Engineer: The target is a pyridoxamine 5'-phosphate oxidase N-terminal domain-containing protein from Actinomycetes.

Target sequence: MTPEEARDRFTAARVARLATVSADGVPHLVPVTFAVRGDVVVFAVDHKPKSTTALRRLRNIESNPAVCFLADGYAEDWSRLWWARADGVARVEPPGAEPVAWLVAKYEQYAQRPPEHAVVVTDVHTWSGWAGS

Starting minibinder sequence: SKKSEREIKAALIFAEAVDPLYEKQLEVAMKMEELKEKGLDTPEVMKKLDEIYDKLDKQMEKAFKRYQKLVNQ

Structure prediction before any mutation:
Amino acid sequence: MTPEEARDRFTAARVARLATVSADGVPHLVPVTFAVRGDVVVFAVDHKPKSTTALRRLRNIESNPAVCFLADGYAEDWSRLWWARADGVARVEPPGAEPVAWLVAKYEQYAQRPPEHAVVVTDVHTWSGWAGS
Amino acid sequence: SKKSEREIKAALIFAEAVDPLYEKQLEVAMKMEELKEKGLDTPEVMKKLDEIYDKLDKQMEKAFKRYQKLVNQ
């Protein structure tokens, strides 16, 4: 799979798995809804700023901004299996007009109530993927 | 996929309104956490910070109501 094909398949996916690593080297995986424009992946943080979970997540990304997103497709015909991965550097930002608009455009739930908390903006440096033959 | 121009325009207006409110809420939340870490989190100080935080939440709700009005015109 070419980097261009991996980006295209990733972009079309509705959910990705976000991998982060804490300051202590502990891996975490969470599902995220996200939007892609060029080599930028954005997702919204669902928790209020005073939530202990939200503050810890902000600190973890600030301490180790290297992140990975995985999207995949499963089918019983294994020739249709695929995955696409985005590797990049993330930062936590206030809700920016463009990232919010991108999420509203992709998801009906965000069109009903736009994200109003932090957004995580990732600059992707490597798109990779695999597909069955 | 394209959304209606109303939804996109309303989302841009909404994001501009909530951006500074979020920044202030984050500042308040970080101050609350700092006070807890230093053992300076008296009930009186924390109540004042909670009140500031809650006023910002009410302003965010007003921004959301404006968004709904713009989308539903």
């Amino acid at each position: 799979m070419t980097p261009e094909e991996a980006r295209d398949r990733f972009t079309a996916a509705r959910v990705a798995r976000l991998a982060t690593v804490s300051a202590d080297g502990v891996p975490h995986l969470v599902p995220v809804t996200f939007a892609v424009r060029g080599d930028v992946v954005v997702f919204a943080v669902d928790h209020k700023p005073k939530s202990t979970t939200a503050l810890r997540r902000l600190r973890n990304i600030e301490s180790n901004p290297a992140v990975c997103f995985l999207a995949d497709g499963y089918a019983e015909d294994w020739s249709r299996l695929w995955w696409a991965r985005a590797d990049g550097v993330a930062r936590v930002e206030p809700p920016g007009a463009e990232p919010v608009a991108w999420l509203v455009a992709k998801y009906e739930q965000y069109a009903q109530r736009p994200p109003e908390h932090a957004v995580v903006v990732t600059d992707v440096h490597t798109w990779s993927g695999w597909a069955g033959s | 996929s394209k959304k209606s121009e109303r939804e996109i325009k309303a989302a841009l207006i909404f994001a501009e309104a909530v951006d500074p409110l979020y920044e202030k809420q984050l500042e308040v939340a970080m101050k609350m956490e700092e006070l807890k870490e230093k053992g300076l989190d008296t009930p009186e100080v924390m109540k004042k910070l909670d009140e500031i935080y809650d006023k910002l939440d009410k302003q965010m709700e007003k921004a959301f109501k404006r968004y709904q009005k713009l989308v539903n015109q």

Analyst: All the structures and outcomes we discuss are computed predictions, plausible but unconfirmed by measurement.

Engineer: Classify the effect of the binder swap S4K on binding as increased, decreased or unchanged.

Analyst: Greatly decreased, in the prediction. S4, in the binder's first helix, has no stable contact with the target, yet with lysine there the binder cannot be placed reliably. The contacts don't explain why. The starting sequence remains the working design.

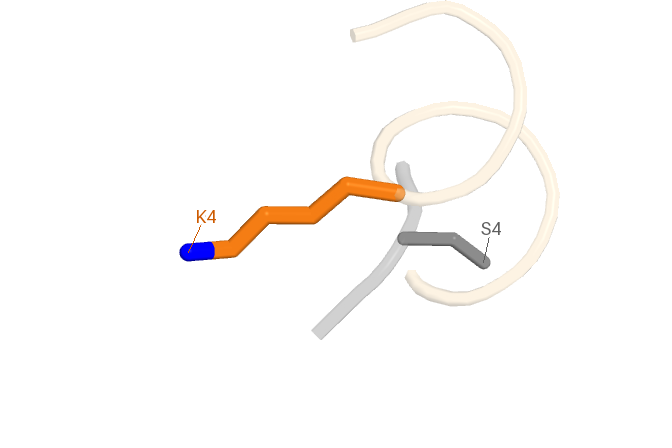
S4K is overlaid on the earlier design's pose, with the old side chain gray and the new one orange; target residues, otherwise blue, are too distant to appear. Throughout, dashed lines are the polar contacts of just the one model drawn; the discussion ignores those that don't recur across predictions.

Engineer: So if I introduce Y22M, does binding go down?

Analyst: Yes, it is predicted to drop. Y22, in the first helix, rests against target A118, whereas methionine lies against target H47, E116 and H117. A flexible chain may fit this loop surface less well than a broad aromatic ring. Tyrosine stays.

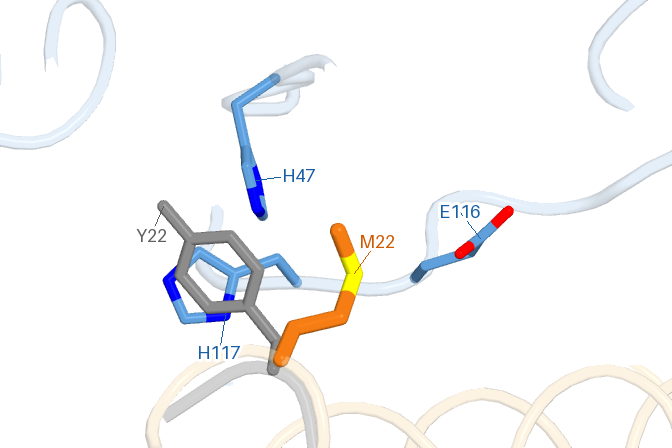
Y22M is shown with target H47, E116 and H117, the old binder overlaid on the new pose.

Engineer: Does binding survive L12G intact?

Analyst: No, modelled binding weakens, so leucine stays. Neither residue makes a lasting target contact from this first-helix position, but the binder shifts and its M30 meets target T52. Glycine tends to loosen helices, so the cost may be indirect.

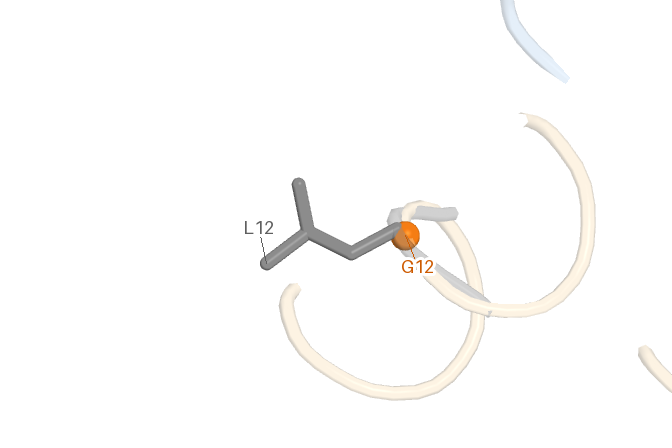
L12G is shown with the old binder overlaid on the new pose and no target residue near enough to draw.

Engineer: Characterise the effect of K3Y on binding.

Analyst: Very unfavourable: predicted binding suffers badly. K3, near the start of the first helix, has no consistent partner on the target, and the tyrosine mutant has no dependable placement. No lost contact at that position accounts for this. The working design is unchanged.

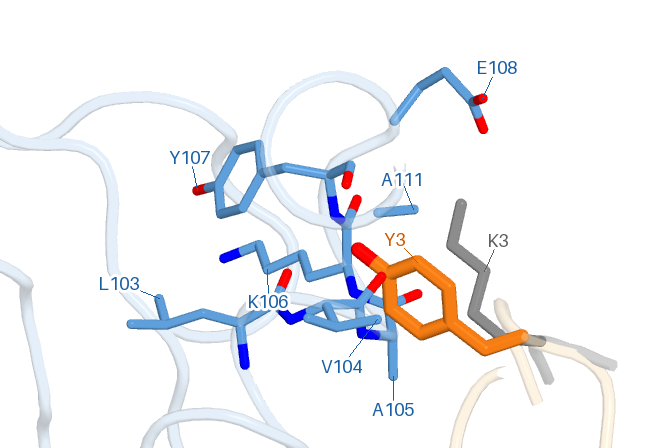
K3Y is overlaid on the earlier design's pose, beside target residues L103 through E108 and A111.

Engineer: Does D19S leave binding increased, decreased or unchanged?

Analyst: Increased, by a large predicted margin. D19 in the first helix has no settled contact, while serine sits against target P95, and binder V18 gains contact with target E116. A small, neutral side chain probably fits beside the proline ring more easily than a carboxylate, which is costly to take out of water. Removing a negative charge may also ease the approach to E116. D19S enters the working design.

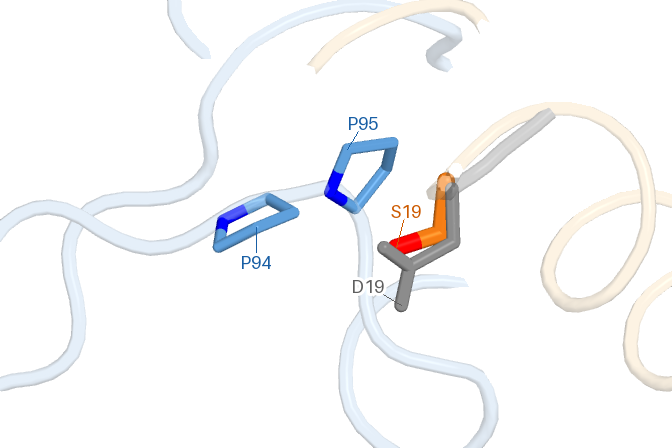
D19S is shown with target P94 and P95.

Engineer: If I now introduce Y22W and F64S together, does binding go down?

Analyst: Yes, it is expected to drop. In the new working design, binder Y22 nestles among target P49, P94, P95, H117 and A118. Tryptophan keeps those neighbours and adds E93. In the second helix, F64 lies against target R113 and P114, and serine reaches neither.

Binder Q68 gains a hydrogen bond to the backbone of target Q112, but binder V18 and M60 leave target E116, and binder E61 loses its salt bridge to target R113. The blame can't be assigned to one swap, and neither is kept.

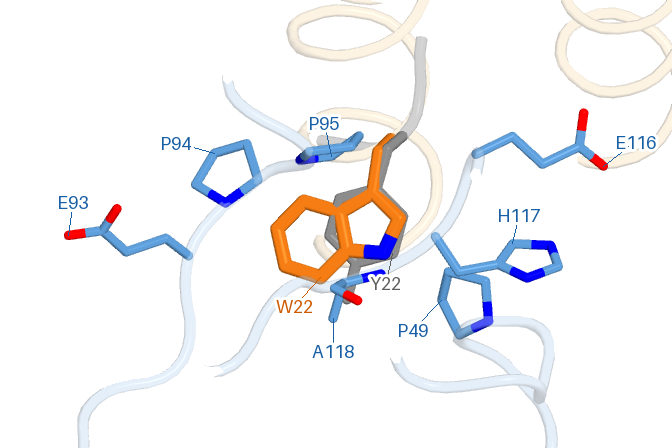
Y22W is shown with target P49, E93, P94, P95, E116, H117 and A118.

Engineer: With S19 in place, does binding survive Y22M intact?

Analyst: No, it weakens sharply in the prediction. Methionine still meets target P94, P95, H117 and A118, but it loses P49, and so does binder Y53. The tyrosine ring seems to span these target loops in a way methionine cannot. Y22 stays.

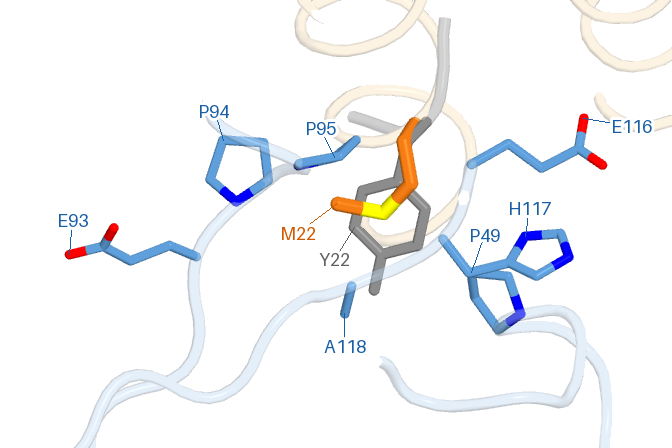
Y22M is shown among target P49, E93, P94, P95, E116, H117 and A118.

Engineer: How would you characterise L12I combined with F14N?

Analyst: Strongly unfavourable for computed binding. Binder L12 now touches target A97 and A101, while isoleucine keeps only A101. Nearby in the first helix, F14 covers target P114 and E116, while asparagine merely grazes P114. Binder S19 also parts from target P95. A small polar amide is probably a poor substitute for a ring against proline, though isoleucine may share the cost. Both swaps are dropped.

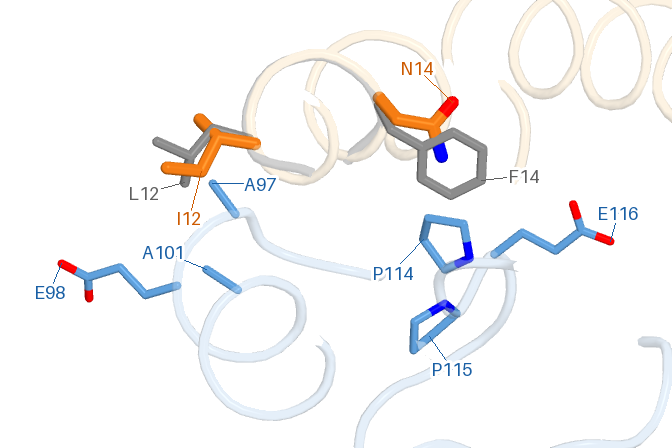
L12I and F14N are shown with target A97, E98, A101, P114, P115 and E116.

Engineer: Classify binding after V18L with Y53S: increased, decreased or unchanged?

Analyst: Heavily decreased, as modelled. Binder V18 touches target E116, and leucine, although larger, finds no stable partner. Y53, in the second helix, lies along target P49 and K50 and hydrogen-bonds to the K50 backbone, whereas serine only brushes K50. The binder also adopts a different pose. Losing the ring's reach plausibly matters, but this mutant can't separate the swaps, and neither carries forward.

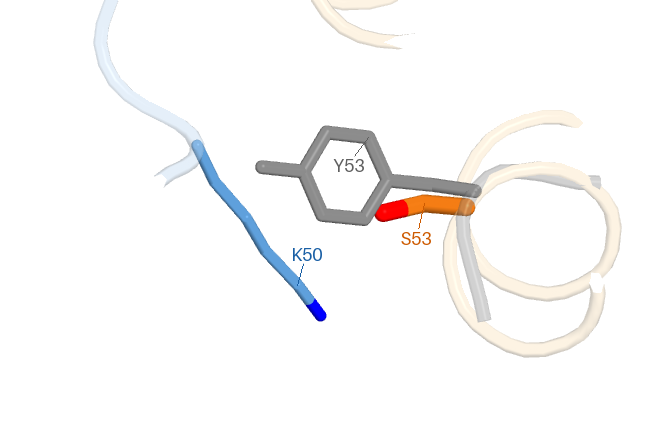
Y53S is shown with target K50, the old binder overlaid on the new pose.

Engineer: So if I introduce A15Y and Y53V, does binding go down?

Analyst: Yes, predicted binding drops steeply, and no reliable bound arrangement emerges. A15, in the first helix, fits against A97 and V100 on a target helix, where tyrosine may be too bulky. Valine at binder position 53 lacks both the ring and the hydroxyl that tyrosine offers target P49 and K50. Either swap could be responsible, and both are set aside.

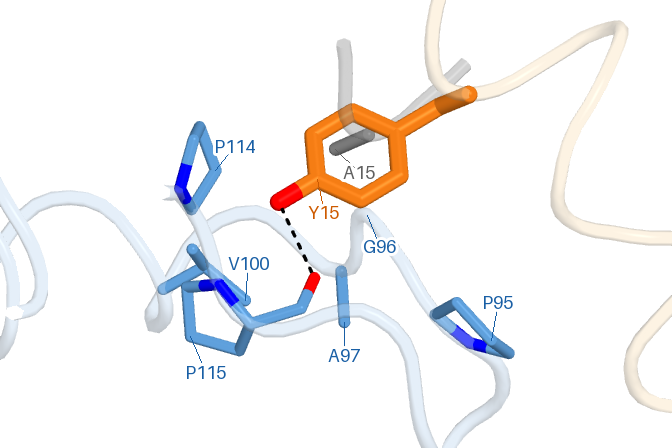
A15Y is shown with target P95, G96, A97, V100, P114 and P115.

Engineer: Does binding come through L26Y plus Y67V intact?

Analyst: No, it is predicted to be much weaker. L26, in the first helix, only skims target P49, L55 and L58, and tyrosine there forms a hydrogen bond with target E62. In the second helix, Y67 leans on target A111 and P114 and hydrogen-bonds to the A111 backbone, all of which valine gives up.

Binder A11 picks up target P114, but binder I8, A15 and S19 lose target A105, A97 and P95, respectively. The gains apparently can't offset losses along both helices, so the working design stands.

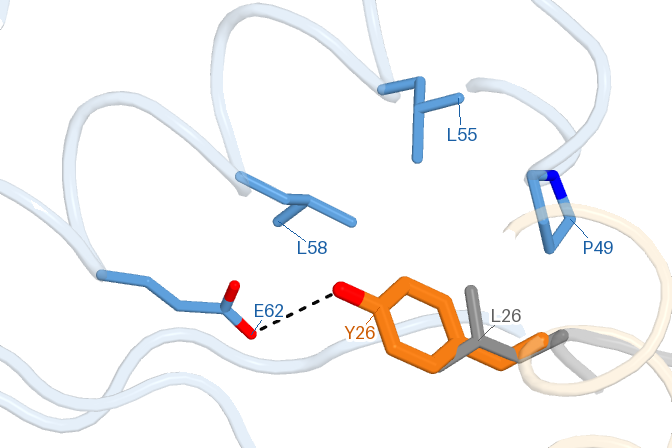
L26Y is shown with target P49, L55, L58 and E62.

Engineer: Characterise the effect of A15L with Y22S.

Analyst: Unfavourable: modelled binding suffers greatly. Leucine keeps alanine's contacts with target A97 and V100 and adds P95. Serine hydrogen-bonds to the backbone of target E116, but retains only P95 of tyrosine's partners. Binder I8, A11 and L12 also lose target A105, V104 and A101, respectively. Leucine may wedge the helices apart while serine leaves the loops poorly covered, though their effects aren't isolated. Neither is kept.

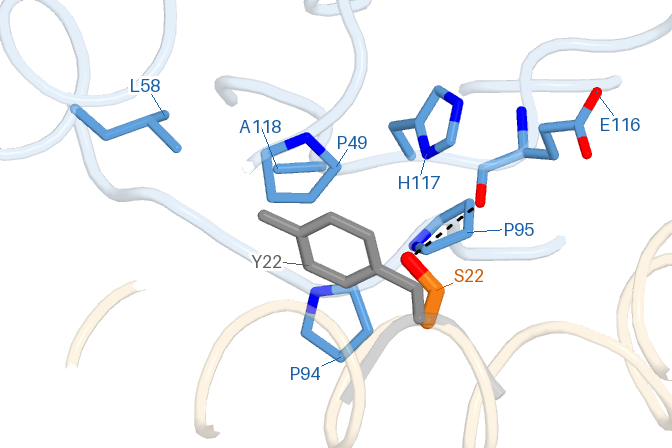
Y22S is shown with target P49, L58, P94, P95, E116, H117 and A118.

Engineer: Is binding increased, decreased or unchanged by E61Y?

Analyst: Decreased, according to the prediction. E61, in the second helix, forms a salt bridge with target R113. Tyrosine makes no lasting contact, and the binder sits differently. The charge pair probably helps position this helix, and glutamate stays.

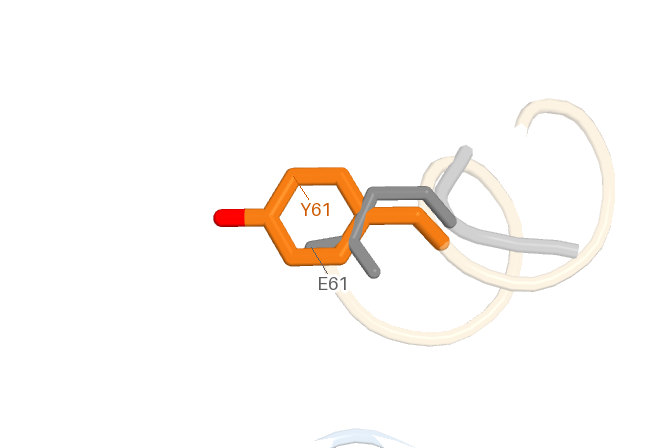
E61Y is shown with the old binder overlaid on the new pose and no target residue within drawing range.

Engineer: If I introduce L12K and M60K, does binding go down?

Analyst: No, predicted binding goes up. Binder K12 preserves leucine's contacts with target A97 and A101 and adds a salt bridge to target E98. In the second helix, K60 lies against target E116 as methionine does, and also hydrogen-bonds to its backbone. The salt bridge between binder D57 and target K48 is lost.

Lysine may suit both sites because its hydrocarbon stem preserves packing while its charged tip finds an oxygen partner. Neither swap can be credited alone, and both join D19S in the working design.

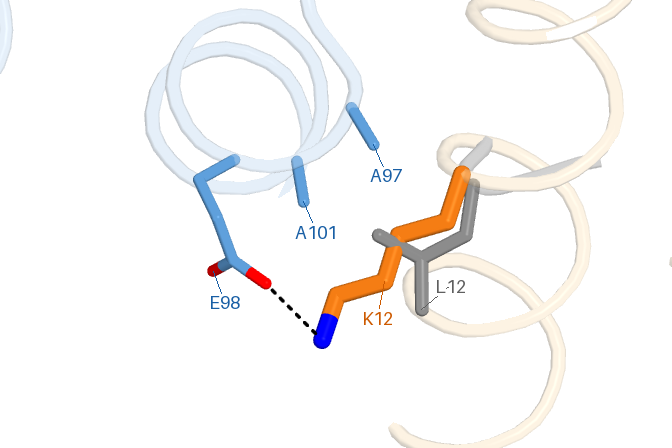
L12K is shown with target A97, E98 and A101.

Engineer: Does binding survive D50E with Y53G intact?

Analyst: No, computed binding weakens severely. D50, in the second helix, forms a salt bridge with target K50, but glutamate hardly touches that lysine despite having the same charge. Glycine loses tyrosine's contacts with target P49 and K50, and the pose changes. Together the swaps seem to release this target loop, and glycine may also destabilise the binder's helix. Neither is adopted.

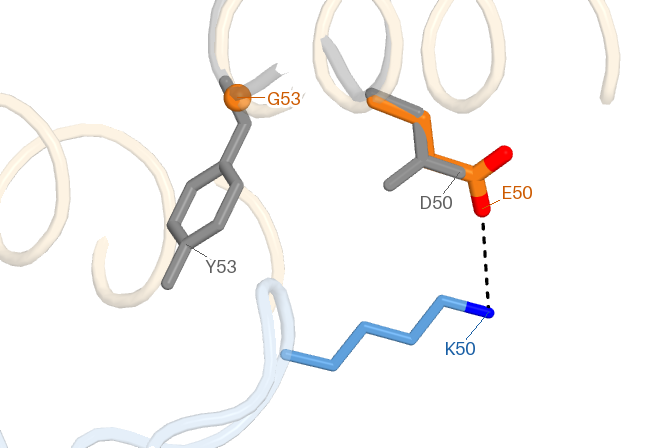
Y53G and D50E are shown with target K50, the old binder overlaid on the new pose.

Engineer: Characterise the effect of F14V on binding.

Analyst: Highly unfavourable: binding is expected to fall a long way. Binder F14 rests on target P114 and E116, and with valine the binder has no trustworthy placement. The short, branched side chain probably can't cover that loop as the ring does, which also fits the mutant containing F14N. Phenylalanine stays.

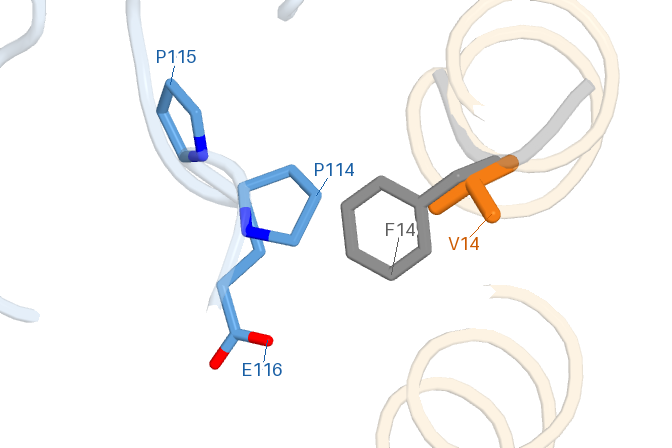
F14V is overlaid on the earlier design's pose, with target P114, P115 and E116.

Engineer: Which design comes out best overall?

Analyst: The working design carrying L12K, D19S and M60K, which is predicted to bind far better than the start.

Its sequence: SKKSEREIKAAKIFAEAVSPLYEKQLEVAMKMEELKEKGLDTPEVMKKLDEIYDKLDKQKEKAFKRYQKLVNQ

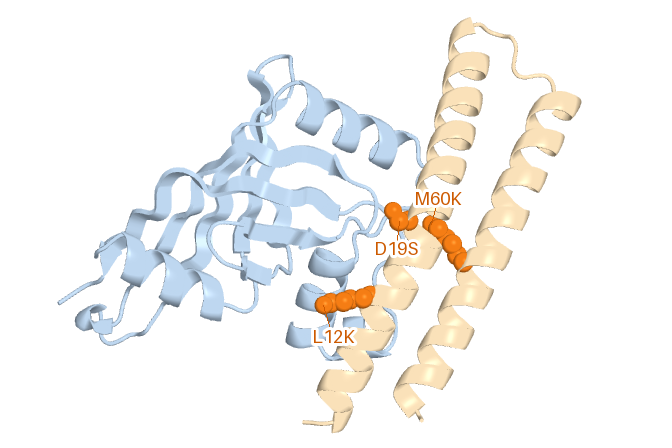
The whole final complex is shown with the target pale blue, the binder pale orange and the side chains that differ from the start as orange spheres.

Engineer: What does this target want from a binder?

Analyst: The predictions favour aromatic rings against its proline-bearing loops. The clearest cases are binder F14 on target P114 and E116, and binder Y22 among target P49, P94, P95, H117 and A118. Binder Y53 on target P49 and K50, F64 on target R113 and P114, and Y67 on target A111 and P114 fit the pattern, though they change only in paired swaps.

Small residues are favoured where the surfaces come close: serine rather than aspartate at binder position 19, beside target P95, and probably alanine at 15, against target A97 and V100.

Around these, the predictions favour complementary polar partners. Binder K12, E37, D50 and E61 pair with target E98, R59, K50 and R113, respectively, and binder K60 reaches the backbone of target E116. Only E61 among them has its charged side chain tested in isolation.

They argue against shrinking the aromatic residues, removing the charge at binder position 61, putting glycine in the helices and, less certainly, adding bulk at 15. A position without a steady contact isn't necessarily free to change either, since K3Y and S4K both carry large predicted costs.